A protein surface that mixes charged and greasy side chains poses an awkward problem: a binder has to cover the hydrocarbon while replacing the hydrogen bonds that the polar groups made with water. The site studied here, on a STAS domain-containing protein from Plantactinospora, was such a surface, mostly helical, with glutamates and an arginine among leucines and alanines. The binder was a nanobody. Nothing was measured at the bench: every structure was computed, and each effect was judged from the predicted interface.

The target sequence: MVMTAGPLRVDVVERDRPSVTLRLAGDLAFDTSAQLLRAAERLLAEGYCRLRIDLAALRLCDSSGLSALIEVHHAARDAGGWMRPVGPSRPLLGLFARTGLDRVFLLDGTPVGDRATG

The starting nanobody: DVQLVESGGGLVQAGGSLRVSCAASGRTSSDYLMGWFRQAPGKEREFVAAIGPAGVMKYYADSVKGRFTISRDSAKNTVYLQMNSLKPEDTAVYYCAASRSLNFTYFKAGSAIDYWGQGTQVTVSS

In silico complex, binder last:
Amino acid sequence: MVMTAGPLRVDVVERDRPSVTLRLAGDLAFDTSAQLLRAAERLLAEGYCRLRIDLAALRLCDSSGLSALIEVHHAARDAGGWMRPVGPSRPLLGLFARTGLDRVFLLDGTPVGDRATG
Amino acid sequence: DVQLVESGGGLVQAGGSLRVSCAASGRTSSDYLMGWFRQAPGKEREFVAAIGPAGVMKYYADSVKGRFTISRDSAKNTVYLQMNSLKPEDTAVYYCAASRSLNFTYFKAGSAIDYWGQGTQVTVSS
């Protein structure tokens, strides 16, 4: 028997145009990744191009989940902004490092001045 | 049920422009990744362009980037493909497609497509 992913929750928890924070809880996988992509596209359409993706409550992220994060990164970059994972677990951060995704996402750097965002 | 109806195909001279449209009936446009594929005689069907439900995420095959523009009008449940600088190799039947999966990689491969249109012929003369 192949274990299926559990549910995903995607919550908008902080808005400060052009910045927004999405909190993910649960499983980001094949059958749930559309929820993230739909939420991100809607926020981009509303003028939020700086997306913080809070991963602290994410329990599982498979290859489809990684692909969804990459798609959000590209869409935000195309809109003139960025996507930043926030609070990934140590295992997830290790996965990012092993796959090279830490170099794709803005994990280590804040752009100019963190309090200058508005 | 959902139906996709393409229109706007025709004959155009090389260098010309044409716009094809895909009207969706039912509850398609606001929930679906939509896009276009094409199939030339003797070739496999290939991805052309895709657009997300909100009209923000847009994807193009390399062969059409800079020449084709995909857009959508949610009020009319219609997706458009504006084709400029047309070349004879753009000659094909153009098919509209819709997918509840918002995964671009699957869509580009023609996977997880929930609905296909019947196609509209575009012919580019030299």

Residues are numbered sequentially along each chain, without an antibody scheme. At the outset, the nanobody's CDR2 loop held the target's Glu41 through the backbone of Ala54, Val56 and Met57. In CDR3, Leu102 lay against the target's Leu37 and Arg38, Phe104 against its Glu71, and Tyr106 against its Phe30. Each design changed the nanobody's parent sequence, meaning the best so far, and was compared with it.

The first design made Pro53→Gly in CDR2, where the proline only grazed the target's Glu41. Predicted binding was essentially unchanged, and the parent stayed. Glycine has the backbone NH that proline lacks, and it hydrogen-bonded to Glu41, but its extra flexibility may have offset the gain.

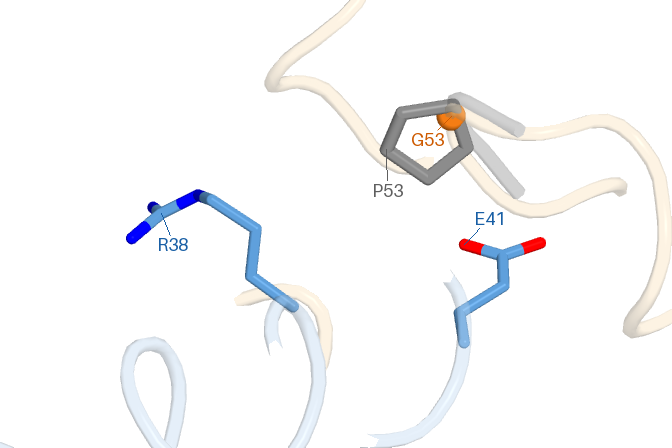
Pro53→Gly is shown with the old side chain in gray, the new residue in orange and the target's Arg38 and Glu41 in blue. These views use one predicted model apiece and draw its polar contacts as dashes; some don't hold up in repeat predictions, and the text doesn't count them.

Asn103→Gly replaced a CDR3 residue that had no lasting contact with the target. The modelled interaction got stronger, and this became the parent sequence. Gly103 made a backbone hydrogen bond to the target's Ser33, while the nanobody's Pro53 and the backbone of its Arg100 engaged the target's Arg38, although this brought two positive charges close. Removing the side chain probably let the loop settle closer.

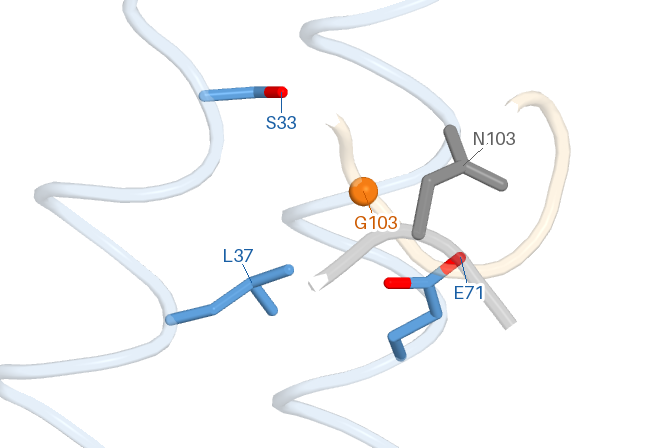
Asn103→Gly is shown near the target's Ser33, Leu37 and Glu71.

Phe104→Tyr added a hydroxyl to the ring resting on the target's Glu71. The change was predicted to weaken binding and was dropped. Tyr104 still lay against Glu71 and gained a backbone hydrogen bond to it, but the nanobody's Met57 lost the target's Leu37. Accommodating the polar group may have disturbed nearby packing.

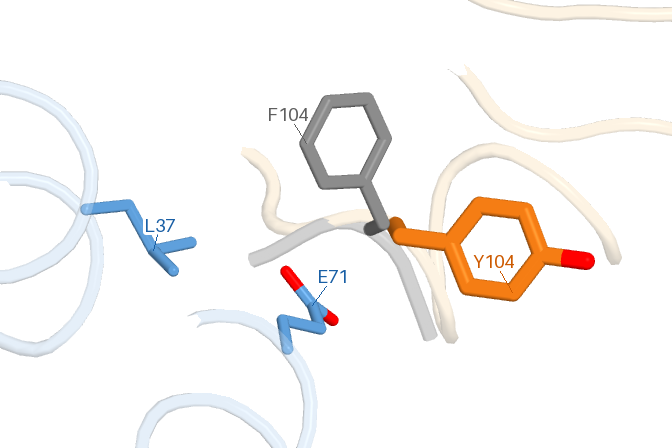
Phe104→Tyr is shown with the target's Leu37 and Glu71.

Tyr59→Ile altered a CDR2 residue that just brushed the target's Glu71. The design scored level with the parent, which was retained. Isoleucine made no persistent contact, suggesting that this position contributed little at that stage.

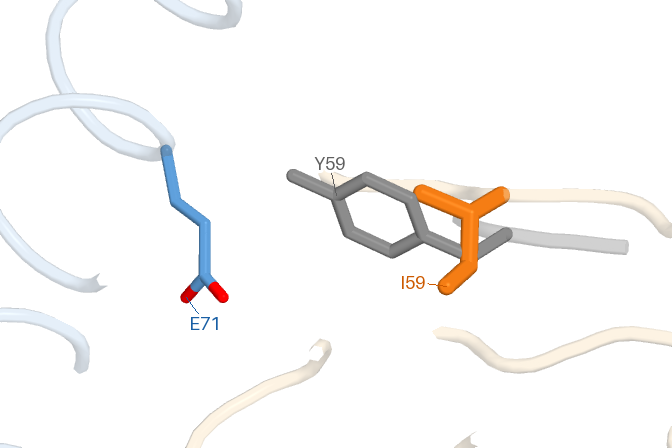
Tyr59→Ile is shown beside the target's Glu71.

Phe104→His put a smaller, polar ring in place of the one lying on the target's Glu71. It was expected to reduce affinity and was not kept. Histidine packed against Glu71 and hydrogen-bonded to it, yet the nanobody's Pro53 lost the target's Arg38 and its Leu102 lost the target's Phe30. The new bond apparently did not repay the lost packing.

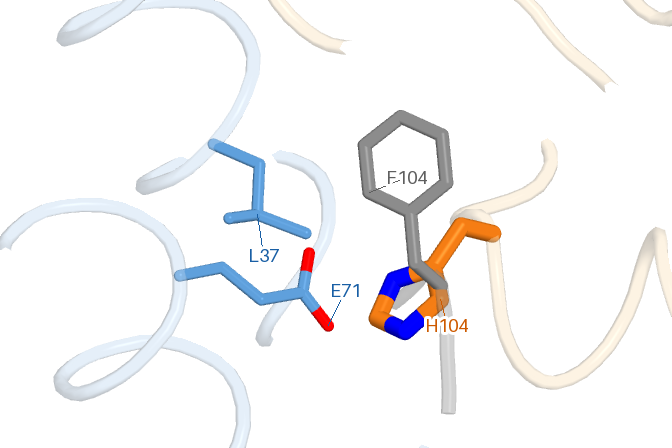
Phe104→His is shown with the target's Leu37 and Glu71.

The next design combined Asp31→Glu in CDR1 with Arg100→Glu in CDR3. The aspartate had lightly touched the target's Arg38, and the arginine had bonded to it through the backbone despite their like charges. The pair left predicted affinity about the same, so the parent stood. Glu31 remained marginal, Glu100 kept the backbone bond, and the nanobody's Thr105 reached the target's Ser67. Removing the repulsion brought no net benefit, perhaps because the useful contact did not depend on the side chain.

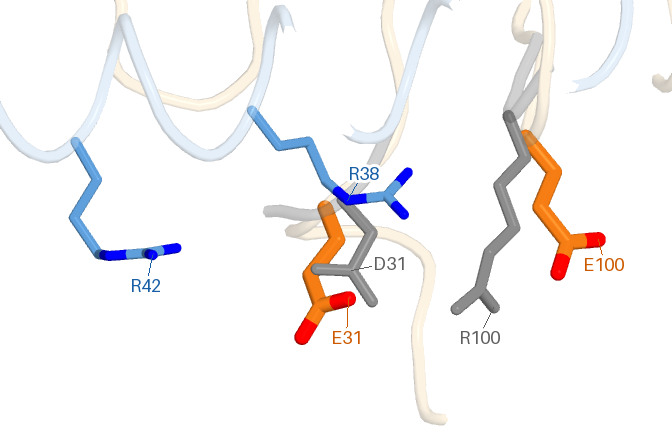
Arg100→Glu and Asp31→Glu are shown near the target's Arg38 and Arg42.

Pro53→Gly was then tried in the current parent, where the proline now rested on the target's Arg38. The modelled interaction held steady, and the proline stayed. Glycine traded that packing for a backbone bond to the target's Glu41, seemingly an even exchange.

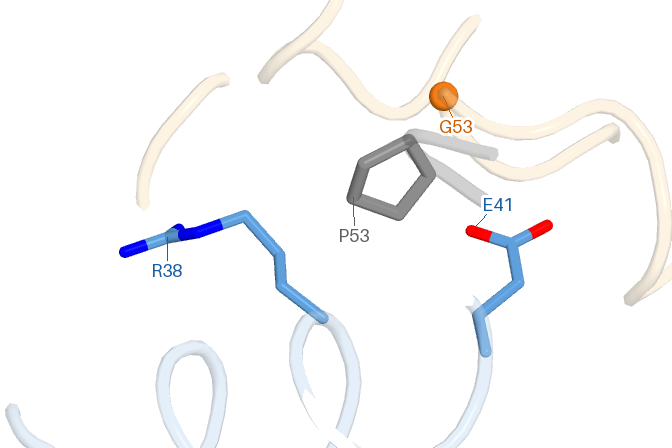
Pro53→Gly is shown with the target's Arg38 and Glu41.

Gly55→His added a side chain to a CDR2 residue whose backbone bonded to the target's Glu41. This design scored below the parent and was set aside. The bond survived, so the contacts did not explain the decline. The turn may favor a backbone shape that glycine adopts most easily.

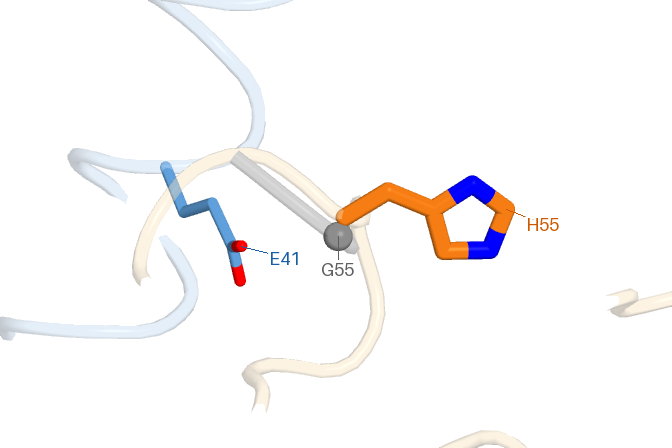
Gly55→His is shown beside the target's Glu41.

Asp31→Gly and Gly55→Asn came together, affecting a faint contact with the target's Arg38 and the backbone bond to its Glu41. They were predicted to diminish binding sharply and were discarded. No reliable bound arrangement emerged. A disturbed CDR2 turn would fit the histidine result, but either change could have been responsible.

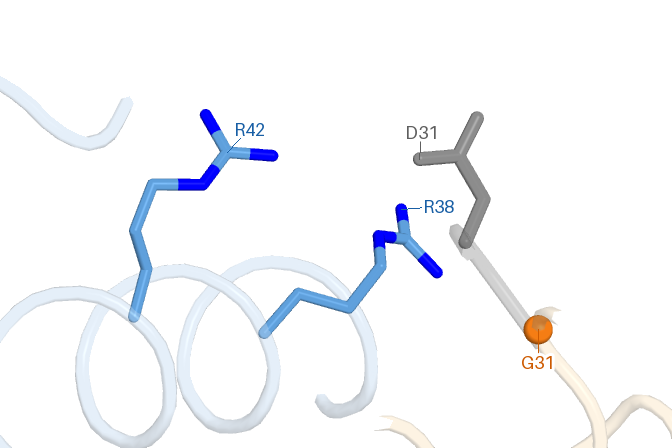
Asp31→Gly is shown near the target's Arg38 and Arg42.

Tyr106→Arg replaced the CDR3 ring that lay against the target's Phe30 and Ser64. The modelled interaction got weaker, and tyrosine was retained. The complex could not be placed with confidence, but a flexible, charged chain was plausibly a poor substitute for a ring beside phenylalanine.

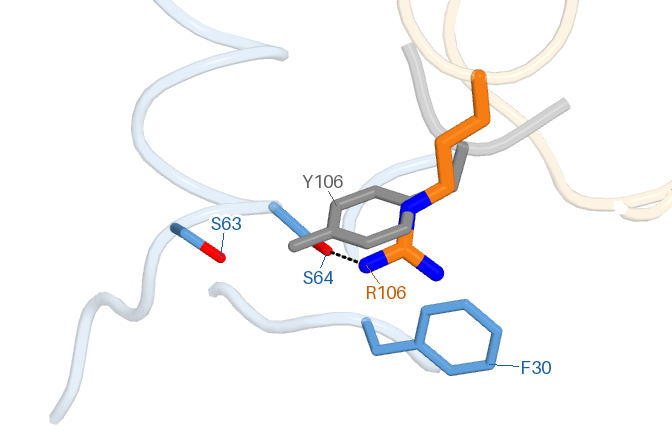
Tyr106→Arg is shown with the target's Phe30, Ser63 and Ser64.

Ser101→Asn lengthened a CDR3 residue that only skimmed the target from Phe30 to Ala34. The change was predicted to boost binding and joined Gly103 in the parent sequence. Asn101 packed on the target's Phe30 and hydrogen-bonded to its backbone. The nanobody's Leu102 regained the target's Leu37 and Arg38, and its Tyr106 bonded to the target's Ser64, although Pro53 and Met57 gave up some packing. The longer amide probably helped seat CDR3.

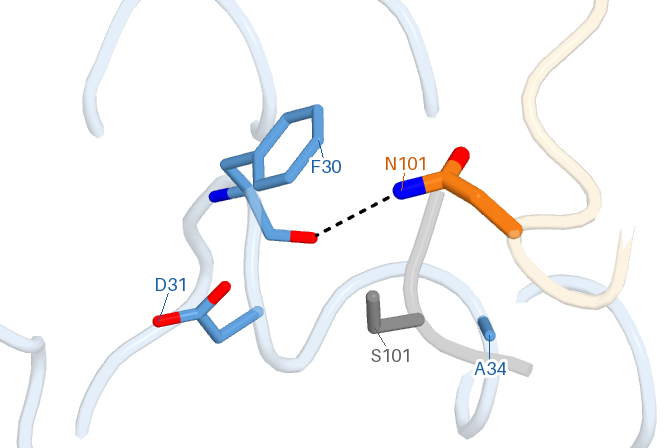
Ser101→Asn is shown with the target's Phe30, Asp31 and Ala34.

Phe104→Asp changed a residue that now both packed on the target's Glu71 and bonded to it through the backbone. The design scored far below the parent and was abandoned. It gave no trustworthy complex, though repulsion between neighboring carboxylates was a likely cause.

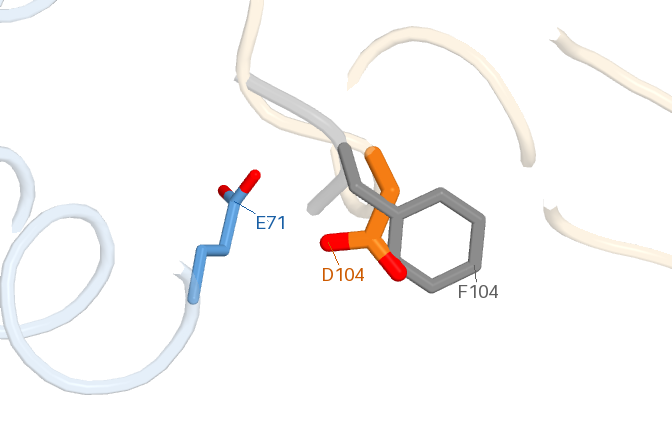
Phe104→Asp is shown beside the target's Glu71.

Leu102→His was paired with Tyr106→Leu. The original leucine had covered the target's Ala34, Leu37 and Arg38, while the tyrosine had touched its Phe30 and bonded to its Ser64. The pair was expected to reduce affinity and was not carried forward. Both new residues packed only on Phe30, and the nanobody's Asp31 and Asn101 lost their hydrogen bonds to the target. Added CDR2 packing apparently could not compensate, and the two changes could not be judged separately.

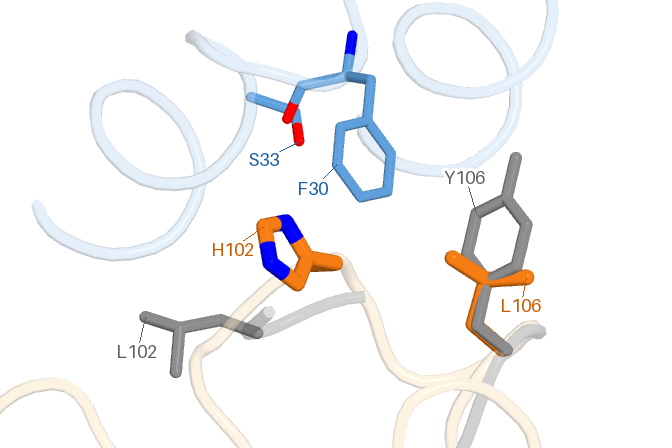
Leu102→His and Tyr106→Leu are shown near the target's Phe30 and Ser33, with the old binder laid onto the new pose.

Asn101→Pro replaced the amide that touched the target's Phe30 and bonded to its backbone. Predicted binding weakened greatly, and asparagine stayed. No dependable pose was found. Proline cannot donate a hydrogen bond, and its ring may also have bent the loop out of shape.

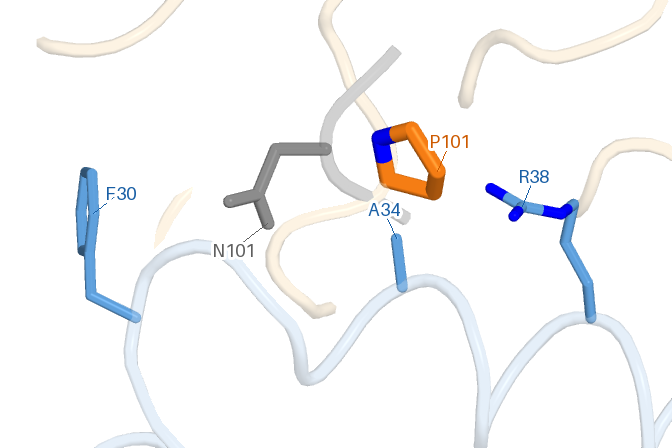
Asn101→Pro is shown with the target's Phe30, Ala34 and Arg38.

Gly55→Ser and Gly103→Asp gave side chains to two glycines, the first bonded to the target's Glu41 and the second now just skirting its Leu37 and Glu71. The modelled interaction got much weaker, and both were rejected. The binding mode was left uncertain. Crowding at either position, or a new negative charge near Glu71, could have accounted for the loss.

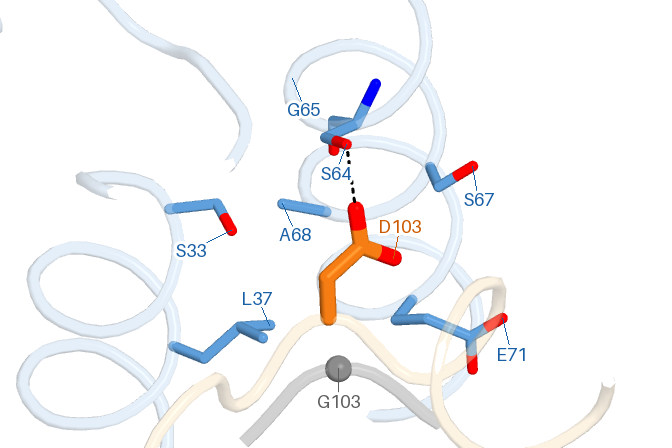
Gly103→Asp is shown among the target's Ser33, Leu37, Ser64, Ser67 and Glu71.

Phe104→Gly was combined with Thr105→Ile. The phenylalanine had packed on and backbone-bonded to the target's Glu71, whereas the threonine had only brushed its Ser67 and Glu71. Together they were predicted to strengthen binding, and both entered the parent sequence. Gly104 and Ile105 each made a backbone hydrogen bond to Glu71, and the nanobody's Tyr59 bonded to it too. The ring was therefore dispensable in this setting. The loop may have presented its backbone better to the carboxylate, though neither change could be credited alone.

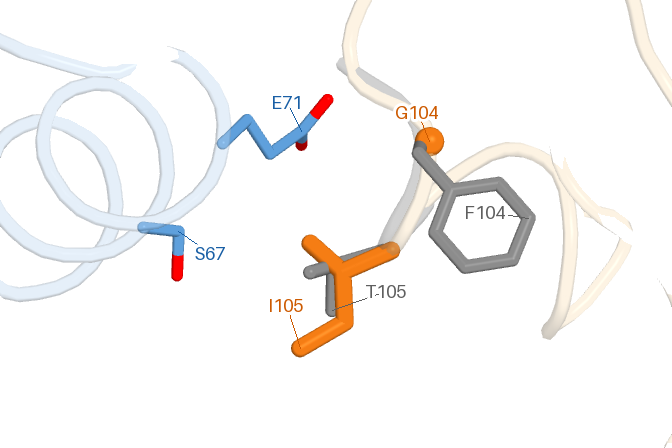
Thr105→Ile and Phe104→Gly are shown with the target's Ser67 and Glu71.

Asp31→Leu changed the CDR1 residue whose backbone now bonded to the target's Arg38. It was predicted to diminish binding severely, and the parent was kept. Leu31 hardly reached Arg38, and the nanobody's Leu102 lost the target's Ala34, Leu37 and Arg38. An acidic residue near this arginine may have helped position both loops.

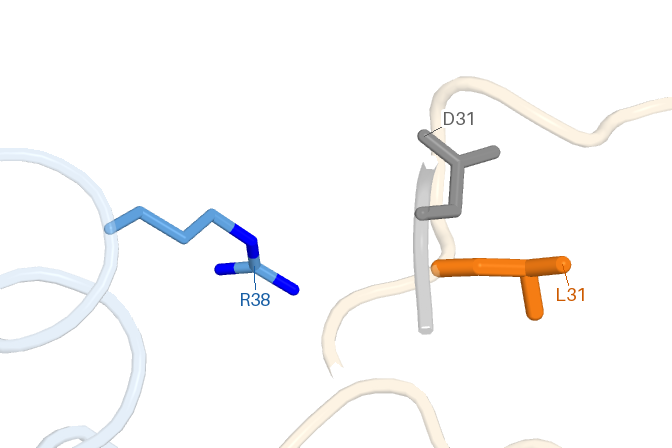
Asp31→Leu is shown beside the target's Arg38.

The best design overall carried Ser101→Asn, Asn103→Gly, Phe104→Gly and Thr105→Ile, all in CDR3. It scored far above the starting nanobody, although its predicted interface was only moderately confident.

Its sequence: DVQLVESGGGLVQAGGSLRVSCAASGRTSSDYLMGWFRQAPGKEREFVAAIGPAGVMKYYADSVKGRFTISRDSAKNTVYLQMNSLKPEDTAVYYCAASRNLGGIYFKAGSAIDYWGQGTQVTVSS

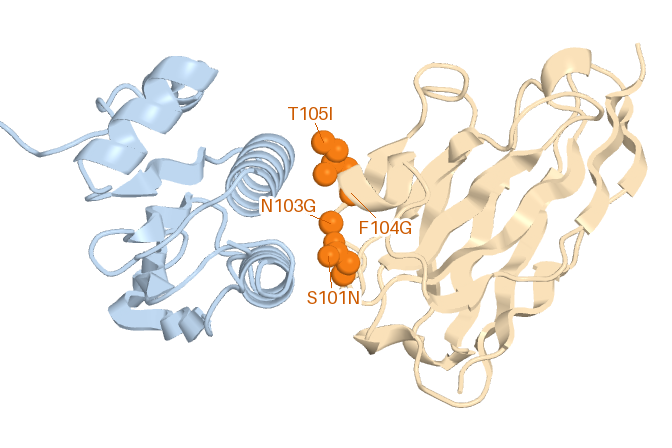
The whole final complex is shown with the target in pale blue, the binder in pale orange and the side chains that differ from the start as orange spheres.

The predictions favored a binder that met this target's charged side chains largely with its backbone. Nanobody residues 54 to 57 held the target's Glu41, residues 104 and 105 held its Glu71 with help from Tyr59, and Ser30 and Asp31 held its Arg38. Around these bonds, the favored side chains were hydrophobic or aromatic: Val56 against the target's Leu44 and Ala45, Met57 against its Ala75, Leu102 across its Ala34, Leu37 and Arg38, and Tyr106 against its Phe30, with a hydrogen bond to its Ser64.

In the nanobody, the predictions also favored an acidic residue at 31, glycine at 55 and 103, and Gly104 paired with Ile105. Asparagine was preferred at 101, although its contact with the target's Phe30 was not evident in the final model. They disfavored polar rings or aspartate at 104, proline at 101, arginine at 106 and leucine at 31.